The target was molybdopterin oxidoreductase.

Target sequence: MSREYEVLCIRCPKGCRLRITVEGNEVHVSGFACLEGKRFGEEEVRNPRRIVTTTVRILNARYPRLPVRTAEPVPKDKIRDVIEALKGVVVKAPVRRGQVIVKDVAGTGVDVIAERDMEAVG

Starting binder sequence: MSERVLEKIMMRTEAIKESEEEGEKYEEELEVLWFVLEKILDEGLSPEEVIEKIKEVSVYLSDEQVEFVIKLFEKLVAEA

Predicted complex (target, then binder):
């Protein structure tokens, strides 16, 4: 059974809309204007990336955990490393949405940021 | 969902997380559930949006773990 995806190519200003069909282990890319676009499409399917979300402990807040996310998608094979790196993290309220909680998490080059504001309690 | 119902669900979820046996056994599932409860608090998600949010944010869970989170959420809502 084949699967079909659409992905926007970022390799050049044209922004080609790539059509990717996956049949078992074979990846077929169309819609590219150049070989770089073809390779980009193949890479996206073979190296999926995801935004990672979890919580970290927060002190002096109404709730005991602060929701956080990676600022950018990270490679799927790095997700567990990201989760492990965050397990021991403790922050104090207040925090602001978008505040960097951990820089360069798990060697990914991606920061982890607060998903929401969290007010200090008293 | 009413604020009172959400608060009851969050209190019960926290109690499960603090238990030695279940909190440790279901650590990953409870992290995902807590994240989603915080999103409901912040954004006011509909029941359908909650289910989709659970699936969206469960990138490190197996399908069986995702099903557990969904069923736990539905149970907590039904009991509140």

All structures were predicted, and every effect on binding was judged from the computed interfaces rather than measured.

## Trial 1: L41→E

The substitution L41→E, in helix 2 of the binder, was predicted to weaken binding. It replaced a hydrophobic side chain with a charged one, but neither the starting design nor the variant could be placed reliably on the target, so no contact explained the result. The starting design remained the parent, the best design so far and the basis of the next trial.

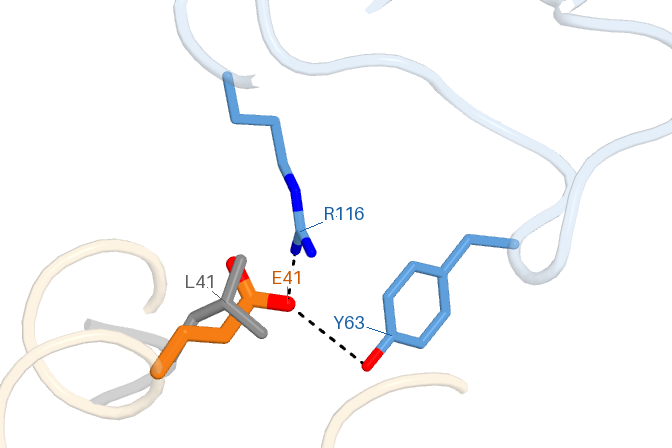
L41→E near target Y63 and R116, with the old binder laid onto the new pose; the old side chain is gray, the new one orange and target residues blue. Dashes in these pictures mark polar contacts in a single prediction; some don't hold up in repeat predictions, and the text doesn't count them.

## Trial 2: F35→L

With F35→L, also in helix 2, the modelled interface was essentially unchanged. An aromatic ring gave way to a smaller aliphatic side chain, but the binder's placement stayed uncertain and there were no dependable contacts to compare. The parent kept F35.

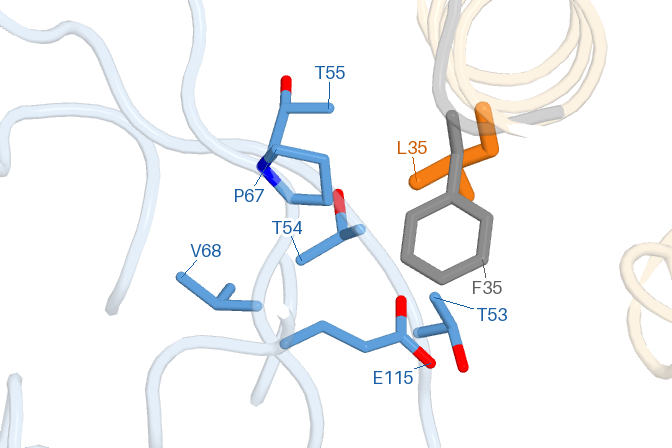
F35→L beside target T53, T54, T55, P67, V68 and E115.

## Trial 3: E31→N, V57→H and V59→F

When E31→N in helix 2, V57→H in helix 3 and V59→F in a loop were made together, the modelled interface improved. Unlike the parent, the variant had a well-defined position on the target. Binder N31 hydrogen-bonded to the target strand residues T55 and R65, and binder H57 both hydrogen-bonded to and rested against target T53. The new F59 ring lay against target R50, I51 and I79.

Amide and imidazole groups are good partners for threonine hydroxyls, while a phenyl ring can cover isoleucines. Any of these matches might have helped to seat the binder, and all three substitutions were carried forward.

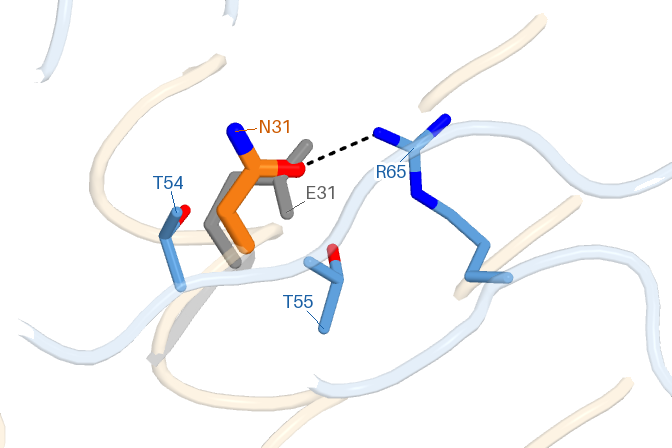
E31→N with target T54, T55 and R65.

## Trial 4: E28→D

Shortening an acidic side chain in helix 2, E28→D, was predicted to strengthen binding. Binder E28 had formed a salt bridge with target R80 but lay close to the like charge of target E84. D28 bridged to both R80 and K87 on the target's helical surface, and binder E38 gained contact with target Y63. The shorter side chain probably placed its charge better between the basic residues, with less repulsion. This variant became the parent.

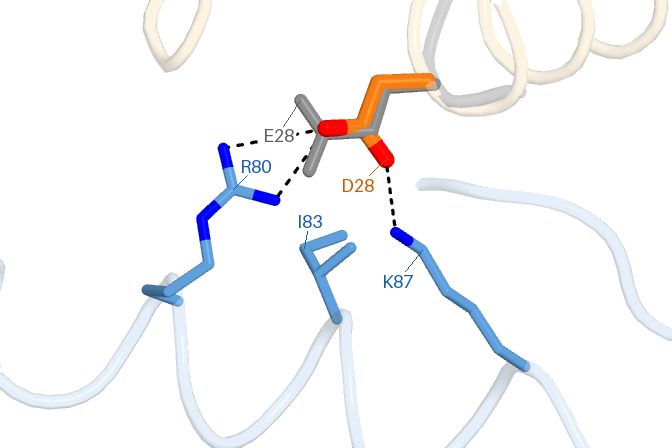
E28→D with target R80, I83 and K87.

## Trial 5: E38→S

E38→S in helix 2 made no appreciable difference to predicted binding. The glutamate had touched target Y63, P67 and R116 and formed a salt bridge with the last, whereas serine reached only P67. Meanwhile, binder E7 and E14 gained packing against target Y63 and R65, respectively. Either these gains offset the loss or the glutamate had contributed little. The substitution was not retained.

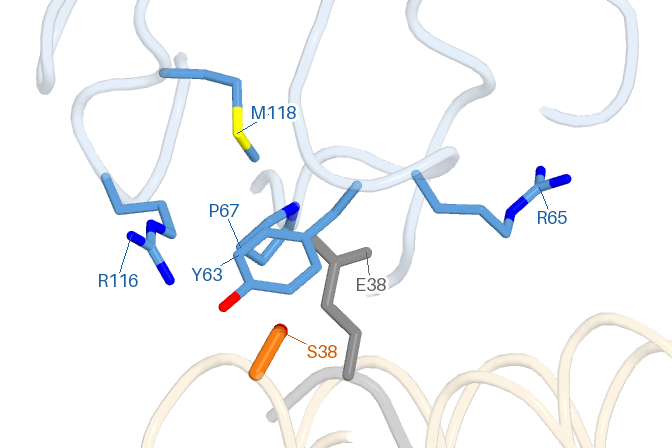
E38→S among target Y63, R65, P67, R116 and M118.

## Trial 6: E7→W, E27→S and F35→V

Combining E7→W in helix 1 with E27→S and F35→V in helix 2 caused the modelled interface to deteriorate. Binder W7 lay against target R62 and Y63, without the salt bridge and hydrogen bond that E7 had made to them. Binder S27 scarcely reached target K87, on which E27 had rested. Of the target residues covered by F35 (T53, T54, P67 and E115), valine kept only T54.

Binder N31 gained a hydrogen bond to target T54, but binder E38 lost packing against target Y63 and R116. Lost polar pairing and reduced coverage were both plausible causes, and the parent was kept.

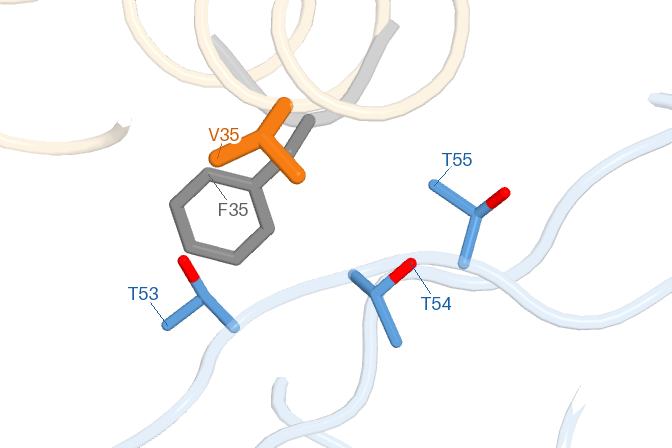
F35→V near target T53, T54 and T55, with the old binder laid onto the new pose.

## Trial 7: E27→F

On its own, E27→F was predicted to weaken binding greatly. Binder E27 had lain against target K87, but with phenylalanine the binder no longer had a reliable placement. A bulky, nonpolar ring may have been a poor neighbour for the lysine, although no contacts were available to confirm this. E27 stayed in the parent.

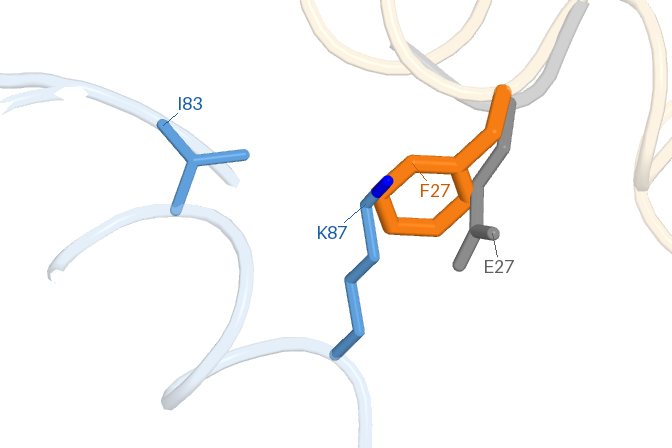
E27→F near target I83 and K87, with the variant laid onto the earlier design's pose.

## Trial 8: E14→I, F35→V and L41→S

After E14→I in helix 1 was combined with F35→V and L41→S in helix 2, the modelled interface deteriorated sharply. In the parent, E14 had touched target P64, L41 had touched target Y63, and F35 had covered the patch around target T53 and P67. The variant could not be positioned with confidence. Shrinking two hydrophobic side chains plausibly removed too much packing, but no single substitution could be blamed, and none was kept.

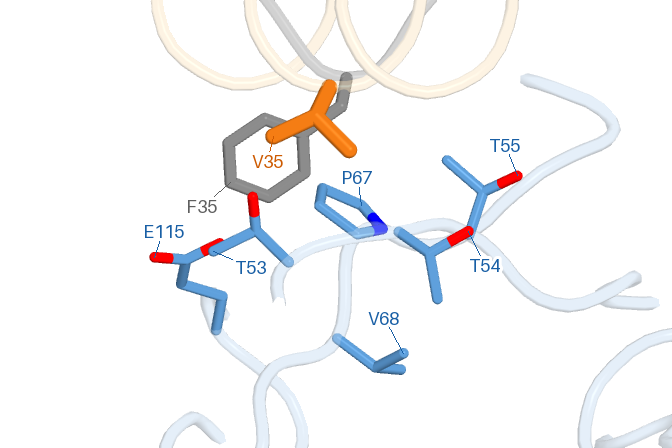
F35→V with target T53, T54, T55, P67, V68 and E115.

## Trial 9: N31→I, E38→A and K39→Q

The helix 2 substitutions N31→I, E38→A and K39→Q together produced a large loss in predicted binding. The binding mode became uncertain, leaving only the parent's contacts as a guide. Isoleucine could not reproduce the hydrogen bonds of binder N31 to target T55 and R65, and the other changes removed the charges that had paired with target R116 and E115. Since serine had been tolerated at binder position 38, positions 31 and 39 were the likelier sources of the loss. The parent was unchanged.

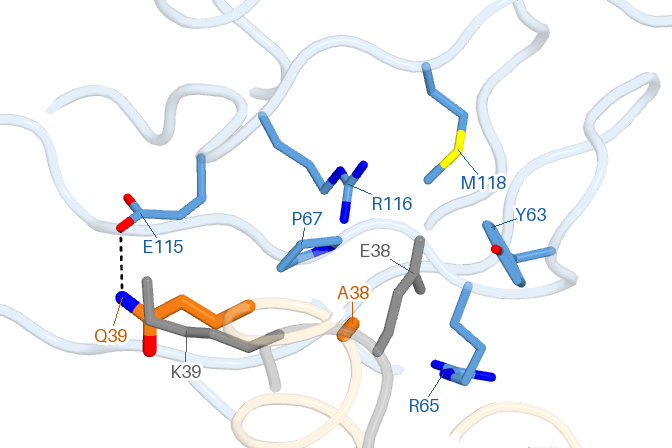
E38→A and K39→Q with target Y63, R65, P67, E115, R116 and M118.

## Trial 10: K39→E

The charge reversal K39→E in helix 2 was predicted to weaken binding. A salt bridge to the target loop residue E115 was replaced by two neighbouring negative charges. Binder E38 also exchanged its salt bridge and packing with target R116 for a backbone hydrogen bond, and binder E7 lost its hydrogen bond to target Y63. Turning attraction into repulsion was the simplest explanation, and K39 was retained.

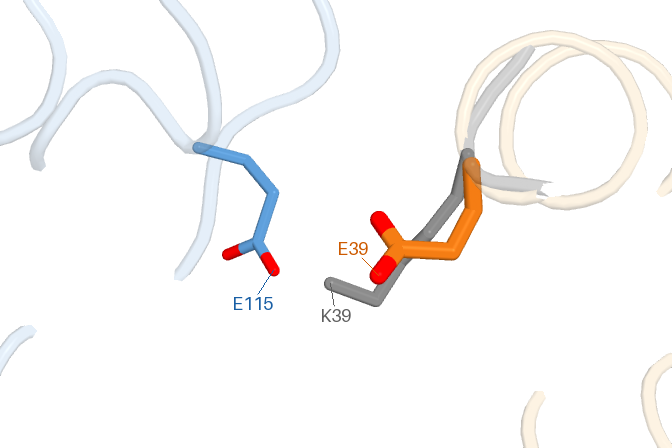
K39→E beside target E115.

## Trial 11: F59→E

With F59→E in the binder loop, the modelled interface improved markedly. The phenylalanine had rested on target R50 and I79. Glutamate instead lay along target R50 and I51, made a backbone hydrogen bond to R50 and hydrogen-bonded to the main chain of I51. Satisfying polar groups on this target loop may have accounted for the gain.

Distant contacts shifted too. Binder E7 gained packing against target Y63, and binder N31 both packing and a hydrogen bond with target T54. Binder E27 lost its packing and D28 its salt bridge with target K87, while binder F35 left target T54. The variant became the parent.

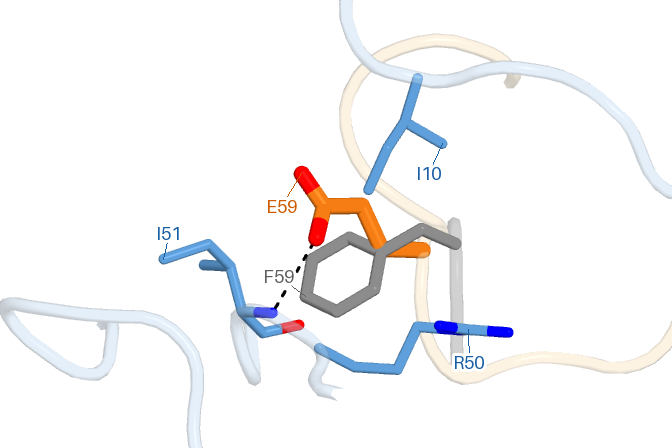
F59→E near target I10, R50 and I51, with the old binder laid onto the new pose.

## Trial 12: E38→F, I40→A and E59→F

E38→F and I40→A in helix 2, together with the reversion E59→F, were predicted to strengthen binding. Binder E38 had touched target Y63 and P67 and made a backbone hydrogen bond to R116. F38 spread across target Y63, R65, P67, R116 and M118, whose rings and long aliphatic segments offered a suitable bed for an aromatic group. Binder position 40 made no persistent target contact before or after.

Binder F59 returned to target R50 and I79, giving up the glutamate's hydrogen bonds, and binder N31 lost contact with target T54. Binder E3 gained a salt bridge to target R62. At target K87, binder D28 regained its salt bridge while E27 exchanged one for packing.

Because the reversion undid a favourable change, F38 was a plausible source of the gain, though it was not tested alone. All three substitutions were carried forward.

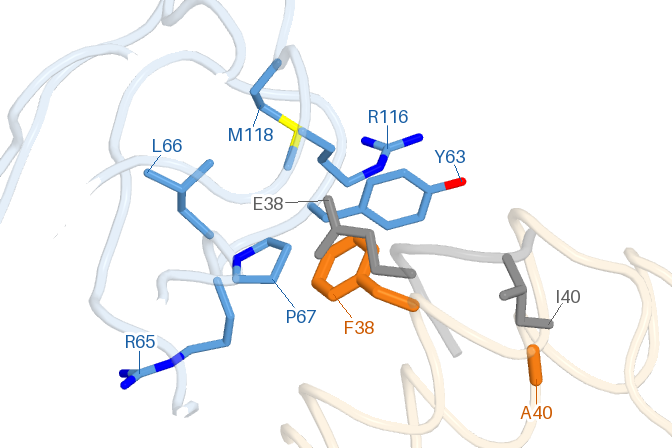
E38→F and I40→A with target Y63, R65, L66, P67, R116 and M118.

## Trial 13: N31→H, F35→M and L61→Y

N31→H and F35→M in helix 2, made with L61→Y in the loop, led to a severe deterioration of the modelled interface. Binder H31 hydrogen-bonded to target T54 and T55 but lacked the asparagine's bond to R65, and binder M35 gained target T55 while losing E115. Binder position 61 only grazed the target with either side chain.

Binder K39 lost its salt bridge to target E115, and binder H57 its contacts with target T53. These losses apparently outweighed new contacts from binder M11, E14 and E27 to target P64, R65 and K87, respectively. The variant was set aside.

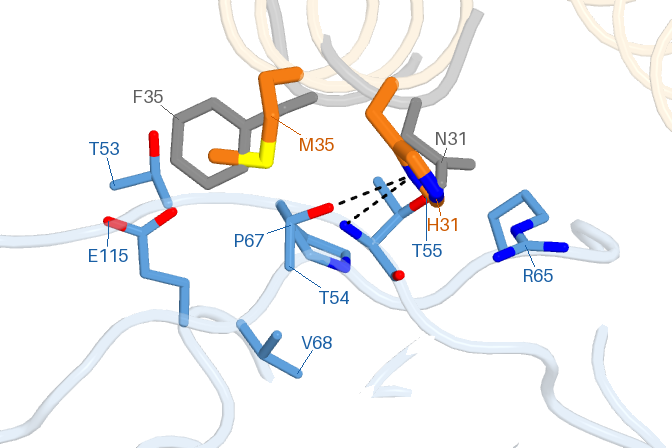
F35→M and N31→H with target T53, T54, T55, R65, P67, V68 and E115.

## Trial 14: E27→L, D28→N and F35→M

A variant carrying E27→L, D28→N and F35→M, all in helix 2, was predicted to bind much more weakly. Binder L27 still touched target K87, but the neutral N28 lost the salt bridges to target R80 and K87 and merely brushed I83. Binder M35 kept the ring's contacts except target T54.

Once again, binder K39 and H57 lost their bonds to target E115 and T53. This recurrence cast suspicion on the shared F35→M, although its effect could not be separated from the loss of charge. The parent was retained.

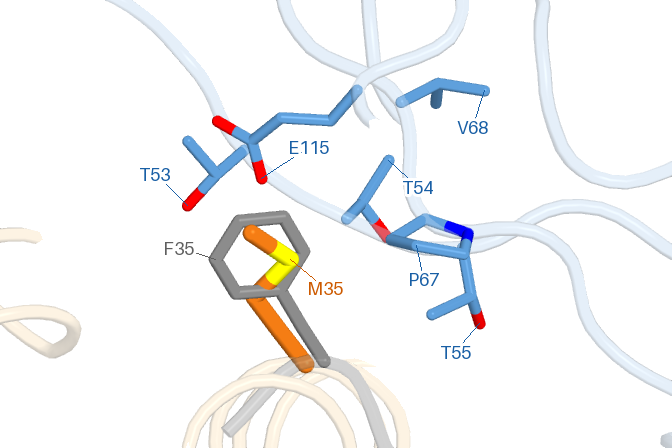
F35→M with target T53, T54, T55, P67, V68 and E115.

## Trial 15: E27→Q

E27→Q left the modelled interface much as it was. Glutamine rested against target K87 as glutamate had, suggesting that this helix 2 position did not need a charge when the side chain kept its size and polarity. The substitution was not adopted.

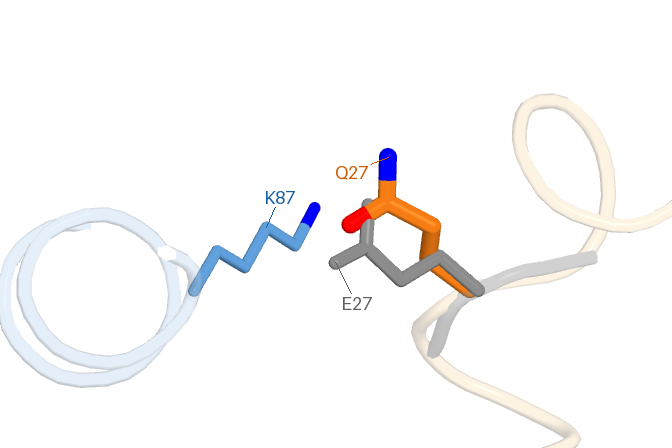
E27→Q beside target K87.

## Trial 16: F59→I

After F59→I in the loop, predicted binding stayed about level. Isoleucine met the same target residues, R50 and I79, so an aromatic ring seemed unnecessary for this contact. Binder Y60 gained a backbone hydrogen bond to target R80, while binder H57 lost packing against target T53. The parent kept F59.

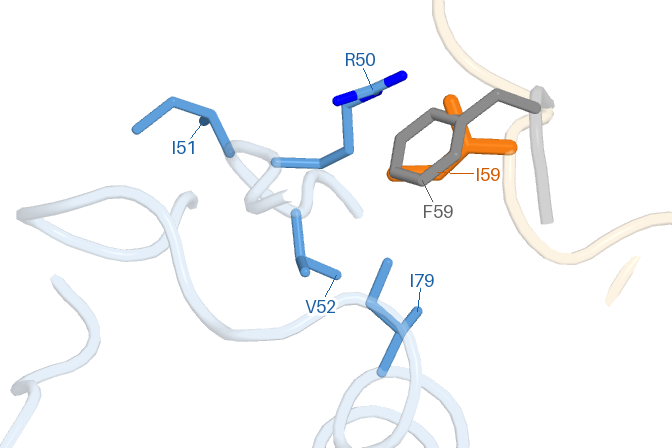
F59→I with target R50, I51, V52 and I79.

## Trial 17: L41→H

With L41→H in helix 2, the modelled interface deteriorated. Leucine had packed against target Y63, whereas histidine made only a glancing contact with target R116. Binder E7 lost its hydrogen bond to target Y63, and binder K17 and W34 lost packing against target R65 and P64. New contacts from binder E3, L6 and M10 along target R62 to P64 evidently did not compensate. The tyrosine probably favoured a nonpolar partner, in keeping with the result of L41→E, and leucine was retained.

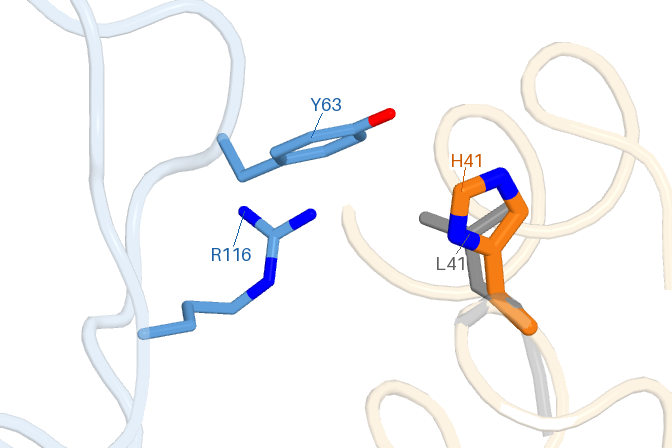
L41→H with target Y63 and R116.

## The resulting design and the target's preferences

The best design overall was that of trial 12, which differed from the start by E28→D, E31→N, E38→F, I40→A, V57→H and V59→F. Its interface was modelled with confidence, and it was predicted to bind far more strongly than the starting design.

Final binder sequence: MSERVLEKIMMRTEAIKESEEEGEKYEDELNVLWFVLFKALDEGLSPEEVIEKIKEHSFYLSDEQVEFVIKLFEKLVAEA

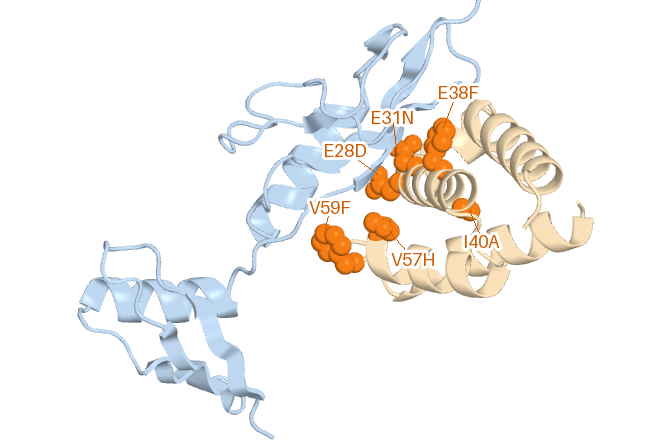
The whole final complex, with the target pale blue, the binder pale orange and side chains that differ from the start as orange spheres.

The predictions favoured an interface centred on binder helix 2. Aromatic side chains at positions 35 and 38 covered the target surface around P67, assisted by W34, while a hydrophobic residue at 41 met target Y63. Hydrogen-bonding side chains at binder positions 31 and 57 matched the target's strand threonines. Support for N31, F35, F38 and H57 came from combined substitutions and was therefore less direct.

Around this centre, the models favoured complementary charges: a short acid at binder position 28 for target R80 and K87, and a base at 39 for target E115. Binder E3 and E7 also paired with target R62, and binder D42 with target R116. Binder position 59 accepted phenylalanine and isoleucine about equally; glutamate did much better than phenylalanine in an earlier parent but was never tested alongside F38. Position 27 accepted glutamate or glutamine.

The predictions argued against phenylalanine at binder position 27, an acid at 39 and polar residues at 41. With less certainty, they also disfavoured neutralising D28, replacing N31, or exchanging F35 for valine or methionine.